# Substitutions in a nanobody against a Planctomycetota acylphosphatase

Target, acylphosphatase from a Planctomycetota bacterium: MQRLTCFLSGRVQGVGMRFTVHDLARQYPVGGMVENLDDGRVRIVVEGPLEVLDAMLERLMEIAPGHIQKLDRFQSEATGEFMQFVIRR

Starting nanobody, numbered sequentially along the chain: QVKLQQSGGGLVQPGGSLRLSCAASESIFNVYEMGWYRQAPGNQRELVATITGDGRTNYADSVKGRFTISRDNAKNTVYLQMNNLEPGDTAVYYCNLGLYIGPNQITFYWGQGTQVTVSS

Structure prediction before any mutation:
Amino acid sequence: MQRLTCFLSGRVQGVGMRFTVHDLARQYPVGGMVENLDDGRVRIVVEGPLEVLDAMLERLMEIAPGHIQKLDRFQSEATGEFMQFVIRR
Amino acid sequence: QVKLQQSGGGLVQPGGSLRLSCAASESIFNVYEMGWYRQAPGNQRELVATITGDGRTNYADSVKGRFTISRDNAKNTVYLQMNNLEPGDTAVYYCNLGLYIGPNQITFYWGQGTQVTVSS
Repeated sequence: MQRLTCFLSGRVQGVGMRFTVHDLARQYPVGGMVENLDDGRVRIVVEGPLEVLDAMLERLMEIAPGHIQKLDRFQSEATGEFMQFVIRR
Repeated sequence: QVKLQQSGGGLVQPGGSLRLSCAASESIFNVYEMGWYRQAPGNQRELVATITGDGRTNYADSVKGRFTISRDNAKNTVYLQMNNLEPGDTAVYYCNLGLYIGPNQITFYWGQGTQVTVSS
């Protein structure tokens, strides 16, 4: 079980991104969260099997609203702290 | 800085064909994913087709069997062959190119858009 911590940059806030990520995450066996950051980025944390996390991110890039200009992606071991996927404020 | 130049759109009758091109200003060998998207007025942008760095393709259900995404690495170009066009395919088509620029960073570039109009 792995964790991906991701940052989306570009026109990514105010476009329905957090709801898109949340709805997408329901289709995968993952836990995590998504939130808007004060600097205009969107942060996504997902935990699960690495191949599942990568598949979810690939699908997100295909369906995401707005215009993603950059994806920063950092891998670490899962903490197990997420029982489900939530939108965090 | 990669720039994308799109070409190949236009007006076509139902049943016709068009080929869209999207040329990158630099080599496209560090590909995360390339794709074609479309947006009609008043609608959300929707996926049309994607091809990953390792060559896996994906298509929207509405275009399967009619559209083919491909790339030519020697020309740094991605193509969308559109056959058997229908009025519902009328939209502005955008190419998108995701490139690795480091081990943890992917940068995405968007083309300027190309109008495709299908009408009798």

All structures and changes in binding came from a model's assessment of each variant's predicted interface, and none was measured.

## CDR3 along the target strand and CDR2 at the helix

The first variant, I to L at position 28 with Q to R at position 105, was a much poorer predicted binder than the starting design. In CDR3, Q105 had rested against target K70 and hydrogen-bonded to target D72, while I28 in CDR1 had no stable contact. The model could not place the variant reliably, so neither substitution could be singled out.

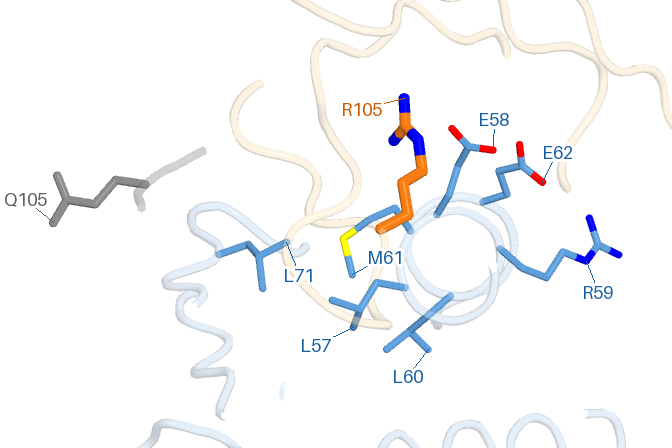
Q to R at position 105, overlaid on the earlier pose with target L57 through E62 and L71, showing the old side chain in gray, the new one in orange and target residues in blue. In every panel, a dashed line is a polar contact in that particular model; the text follows the consensus of the predictions, so the two can differ.

N to Q at position 104 made the starting design less likely to bind, by the model. This CDR3 residue had formed a backbone hydrogen bond with R73 on a target strand and lain against target R73 and F74. The longer glutamine kept the bond and the F74 contact but lost the packing on R73. Elsewhere, binder N58 lost its hydrogen bond to target E62.

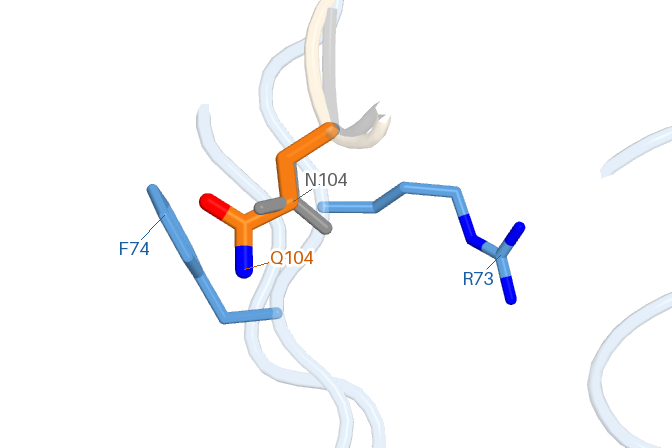
N to Q at position 104, beside target R73 and F74.

T to G at position 50, in CDR2, gave a poorer predicted binder. Threonine had both touched and hydrogen-bonded to E62 on the target helix. Glycine, with no side chain, did neither, which probably left that carboxylate less well satisfied.

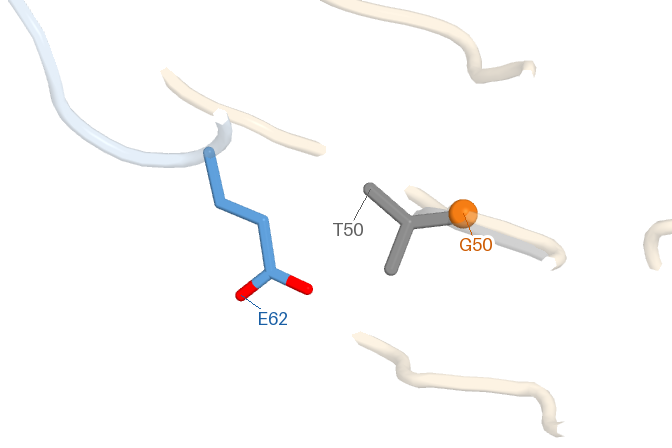
T to G at position 50, beside target E62.

With T to Y at position 50 and N to Q at position 104, the nanobody was much less likely to bind, by the model. No reliable pose emerged. Tyrosine may have been too bulky for the space beside target E62, but glutamine had already been unfavorable alone. The starting design remained the best design so far.

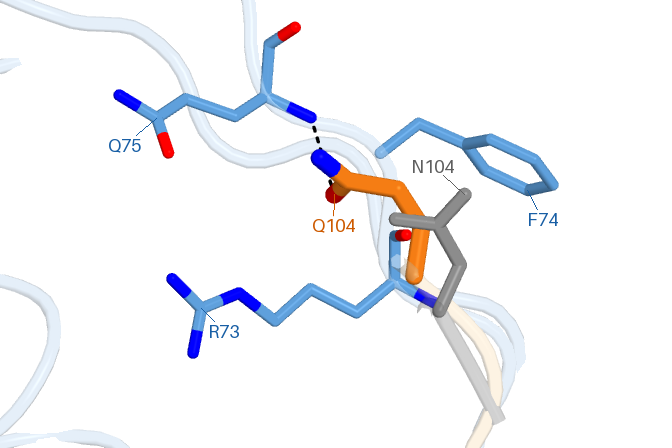
N to Q at position 104, with target R73, F74 and Q75.

## CDR1 and the margins of the interface

E to R at position 33, together with D to G at position 54, produced a better predicted binder, and both substitutions were carried forward. Binder E33 had sat near the like charges of target E58 and E62. Arginine instead lay against target M61 and hydrogen-bonded to its backbone, although binder F108 lost contact with target K70. Relief of charge repulsion was a plausible cause. Position 54 in CDR2 had no stable contact before or after, but its contribution was not tested separately.

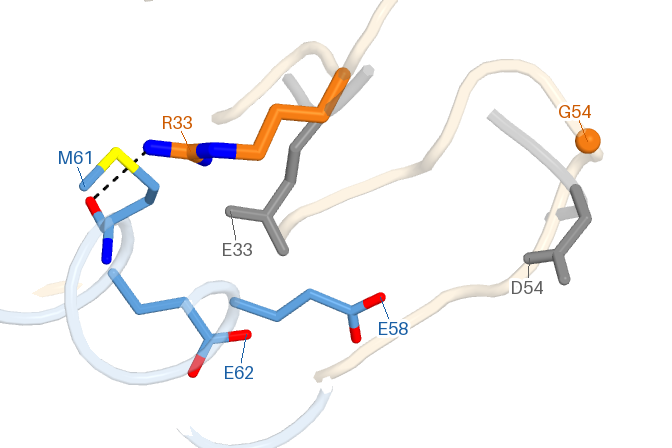
E to R at position 33 and D to G at position 54, with target E58, M61 and E62.

Adding F to S at position 29 made binding more likely, by the model, and this variant became the best design so far. Neither residue at this CDR1 position engaged the target. Binder F108 regained its contact with target K70 and binder R33 lost its hydrogen bond to target M61, but these indirect changes did not clearly explain the gain.

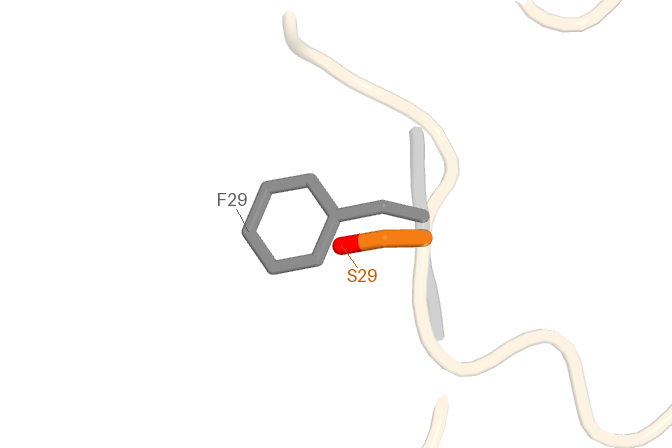
F to S at position 29, with no target residue close enough to draw.

Y to R at position 100, in CDR3, yielded a poorer predicted binder than the best design so far. Neither side chain had a lasting contact with the target, so the contacts left this result unexplained.

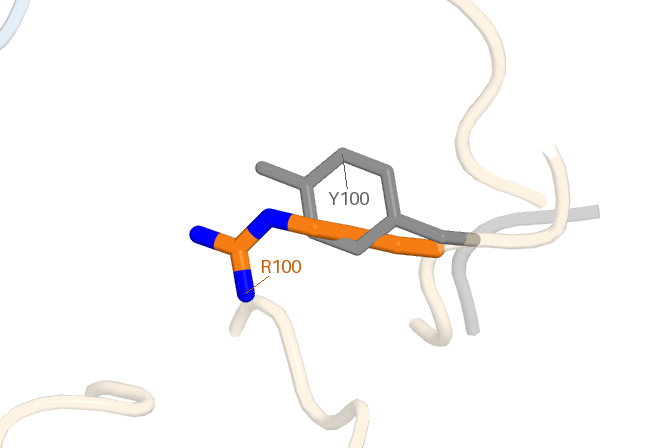
Y to R at position 100, with no target residue in drawing range.

## CDR3 and the surface around target M61 and L71

The variant with N to V at position 104 and F to L at position 108 was much less likely to bind, by the model. Binder F108 had bridged helix and strand, touching target M61 and I68 through L71 and pairing its backbone with target Q69. Leucine reached only M61 and L71. The pose shifted, moving the backbone bonds of positions 104 and 108 to target Q75 and L71, respectively. Binder R33 gained a salt bridge to target E58, but binder Y32, R33 and Y37 lost contacts with target M61. Reduced nonpolar packing may have contributed to the decline.

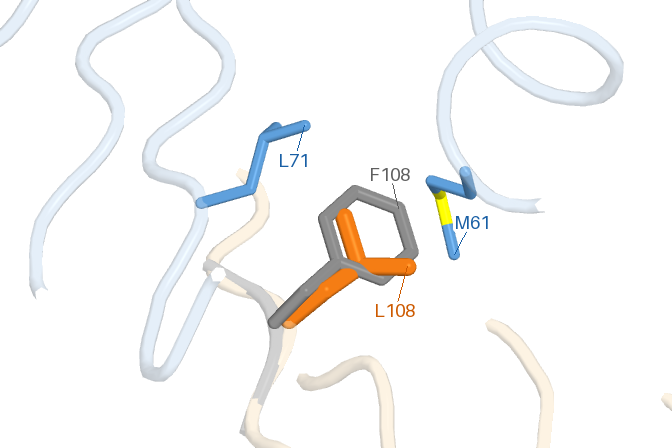
F to L at position 108 near target M61 and L71, with the earlier binder overlaid on the new pose.

G to S at position 102 left predicted binding essentially unchanged and was not kept. This CDR3 position made no stable target contact with either residue.

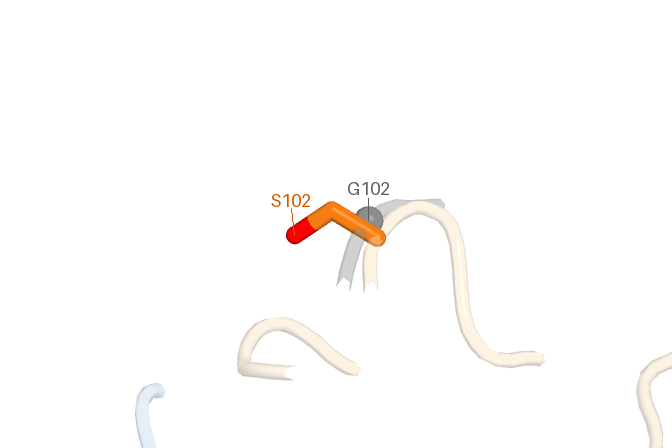
G to S at position 102, with no target residue near enough to show.

Combining Y to F at position 32 with T to I at position 50 gave a much poorer predicted binder. Binder Y32 had packed against target M61 and L71, whereas phenylalanine only grazed M61. Isoleucine touched target E62 but lacked threonine's hydroxyl to bond with it, and binder N58 also lost its bond to E62. As with glycine at position 50, the loss of polar partners for E62 was a likely cost, though the two substitutions were not separated.

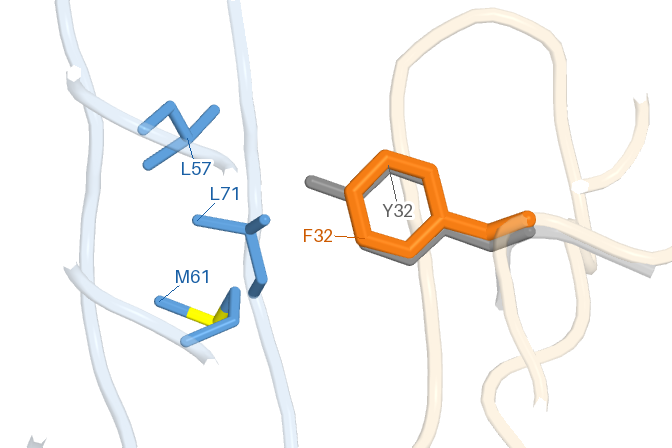
Y to F at position 32, with target L57, M61 and L71.

N to T at position 104 with F to T at position 108 made the nanobody far less likely to bind, by the model. Neither threonine held a target contact, so both positions lost their backbone pairing and packing along the strand. In the shifted pose, binder Y32 left target M61, binder R45 lost its bond to the backbone of target G66, and binder R56 lost its salt bridge to target E58.

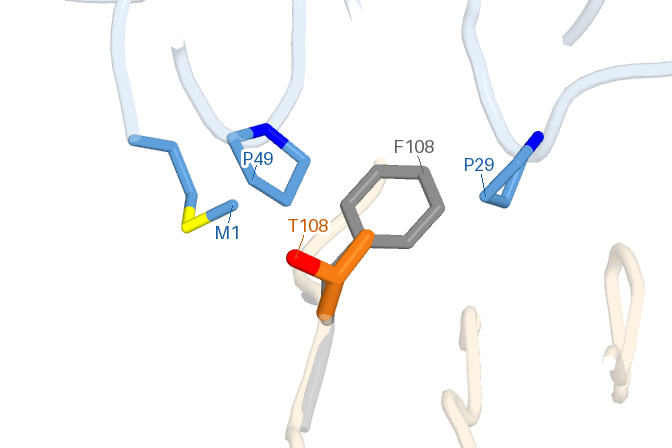
F to T at position 108 with target M1, P29 and P49, the earlier binder overlaid on the new pose.

N to L at position 104 and T to N at position 107 together resulted in a much poorer predicted binder. Leucine preserved the backbone bond to target R73 and the packing on target F74, and position 107 still only brushed target Q69 and K70. Binder Q105 lost its contact with K70, which seemed too little to explain so large a decline.

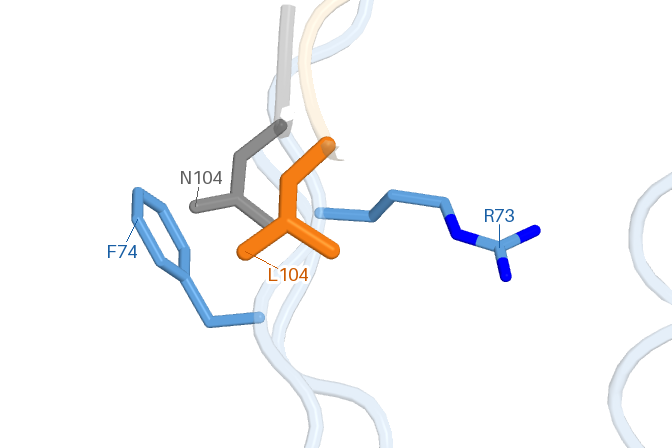
N to L at position 104, beside target R73 and F74.

F to V at position 108, made alone, left the nanobody less likely to bind, by the model. Of phenylalanine's broad footprint, valine retained only target L71, with which it now also paired its backbone. The pose shifted so that binder R33 and Y37 bonded to target E58 and binder Q44 to target R59, while binder Y32, R33 and Y37 lost contacts with target M61. The new polar bonds apparently did not make up for the lost aromatic packing.

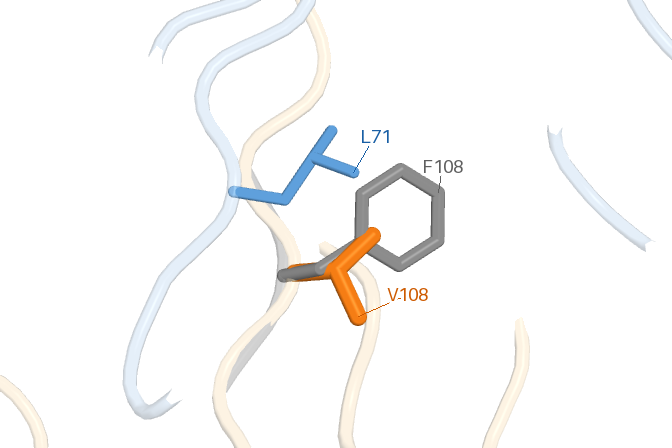
F to V at position 108 beside target L71, with the earlier binder overlaid on the new pose.

## Side chains facing the target helix and strand

N to Y at position 58, in CDR2, gave a poorer predicted binder. Asparagine had hydrogen-bonded to target E62, whereas tyrosine only skimmed target R59 and E62. The larger side chain probably could not put its hydroxyl where the short amide had been.

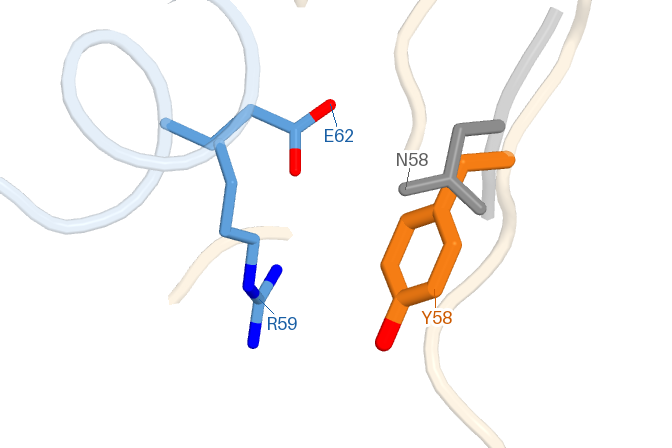
N to Y at position 58, with target R59 and E62.

With M to I at position 34 and Q to R at position 105, the nanobody was more likely to bind, by the model, and became the best design so far. Binder Q105 had touched target K70 and hydrogen-bonded to target D72. Arginine formed a salt bridge with D72 and lay against target F74, while position 34 in CDR1 remained without a stable contact. The pose shifted: binder Y32 and R33 left target M61, R33 and Y37 bonded to target E58, and Y37 exchanged its hydrogen bond to M61 for packing.

Charge pairing with D72 plausibly helped. However, the same arginine had appeared in the much poorer first variant, so any benefit appeared to depend on the surrounding sequence.

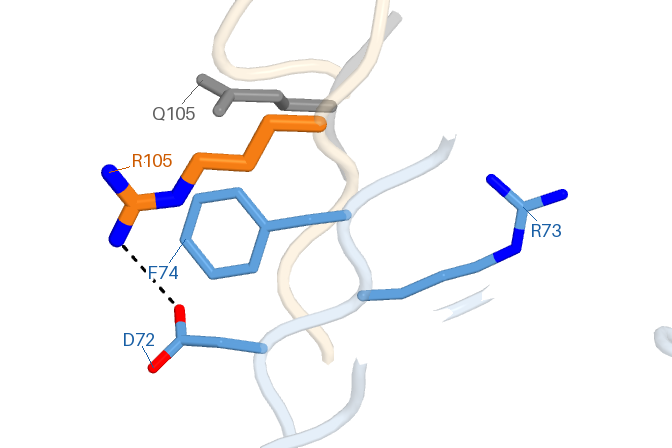
Q to R at position 105 with target D72, R73 and F74, the earlier binder overlaid on the new pose.

F to Y at position 108 gave a comparable predicted binder and was not carried forward. Tyrosine kept the packing on target M61 and L71 and the backbone bond to L71. It also reached target R73, while binder Y37 lost its bond to target E58. Either aromatic ring seemed able to cover this patch.

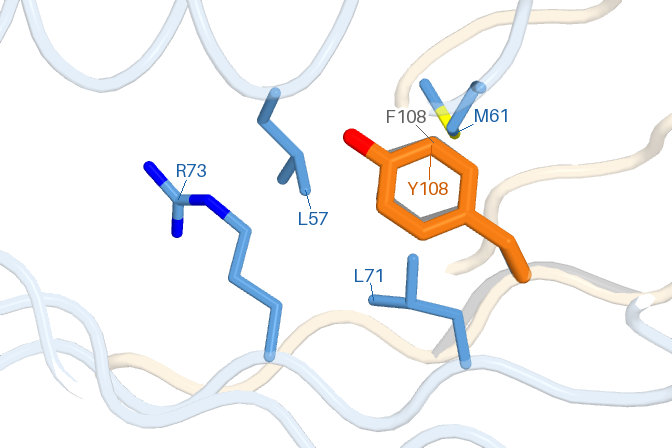
F to Y at position 108, with target L57, M61, L71 and R73.

## The interface as a whole

The best design overall was a far better predicted binder than the start. It carried F to S at position 29, E to R at position 33, M to I at position 34, D to G at position 54 and Q to R at position 105.

Its sequence: QVKLQQSGGGLVQPGGSLRLSCAASESISNVYRIGWYRQAPGNQRELVATITGGGRTNYADSVKGRFTISRDNAKNTVYLQMNNLEPGDTAVYYCNLGLYIGPNRITFYWGQGTQVTVSS

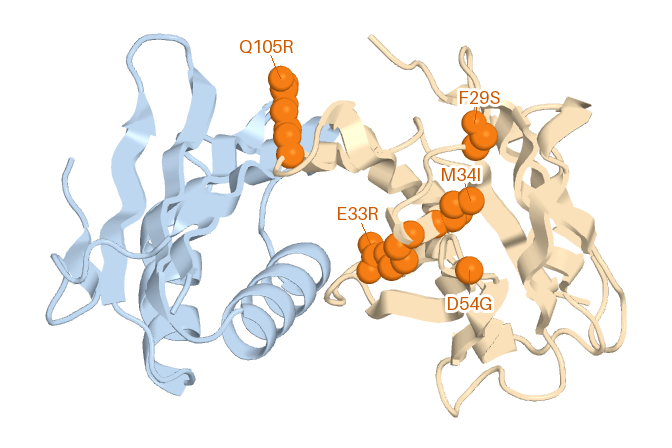
The final complex, with the target in pale blue, the binder in pale orange and side chains that differ from the start as orange spheres.

In this confidently predicted complex, binder N104, I106, F108 and W110 paired their backbones with target Q75, R73, L71 and Q69, respectively. Binder F108 and W110 covered target M61 and L71, and the binder's framework residues Y37, R45 and L47 lay against target E62.

The predictions favored a binder that paired with this strand and placed an aromatic side chain at position 108 over target M61 and L71. They also favored asparagine at position 104, and designs with arginine at positions 33 and 105 facing target E58 and D72, although each arginine arrived with a second substitution. Serine was preferred to phenylalanine at position 29, despite making no contact. Short hydrogen-bonding side chains, threonine at position 50 and asparagine at position 58, were preferred where they met target E62, though those contacts were absent from the final pose. The predictions argued against smaller side chains at position 108, removal of E62's hydrogen-bond partners, arginine at position 100 and, probably, a negative charge facing the helix's glutamates.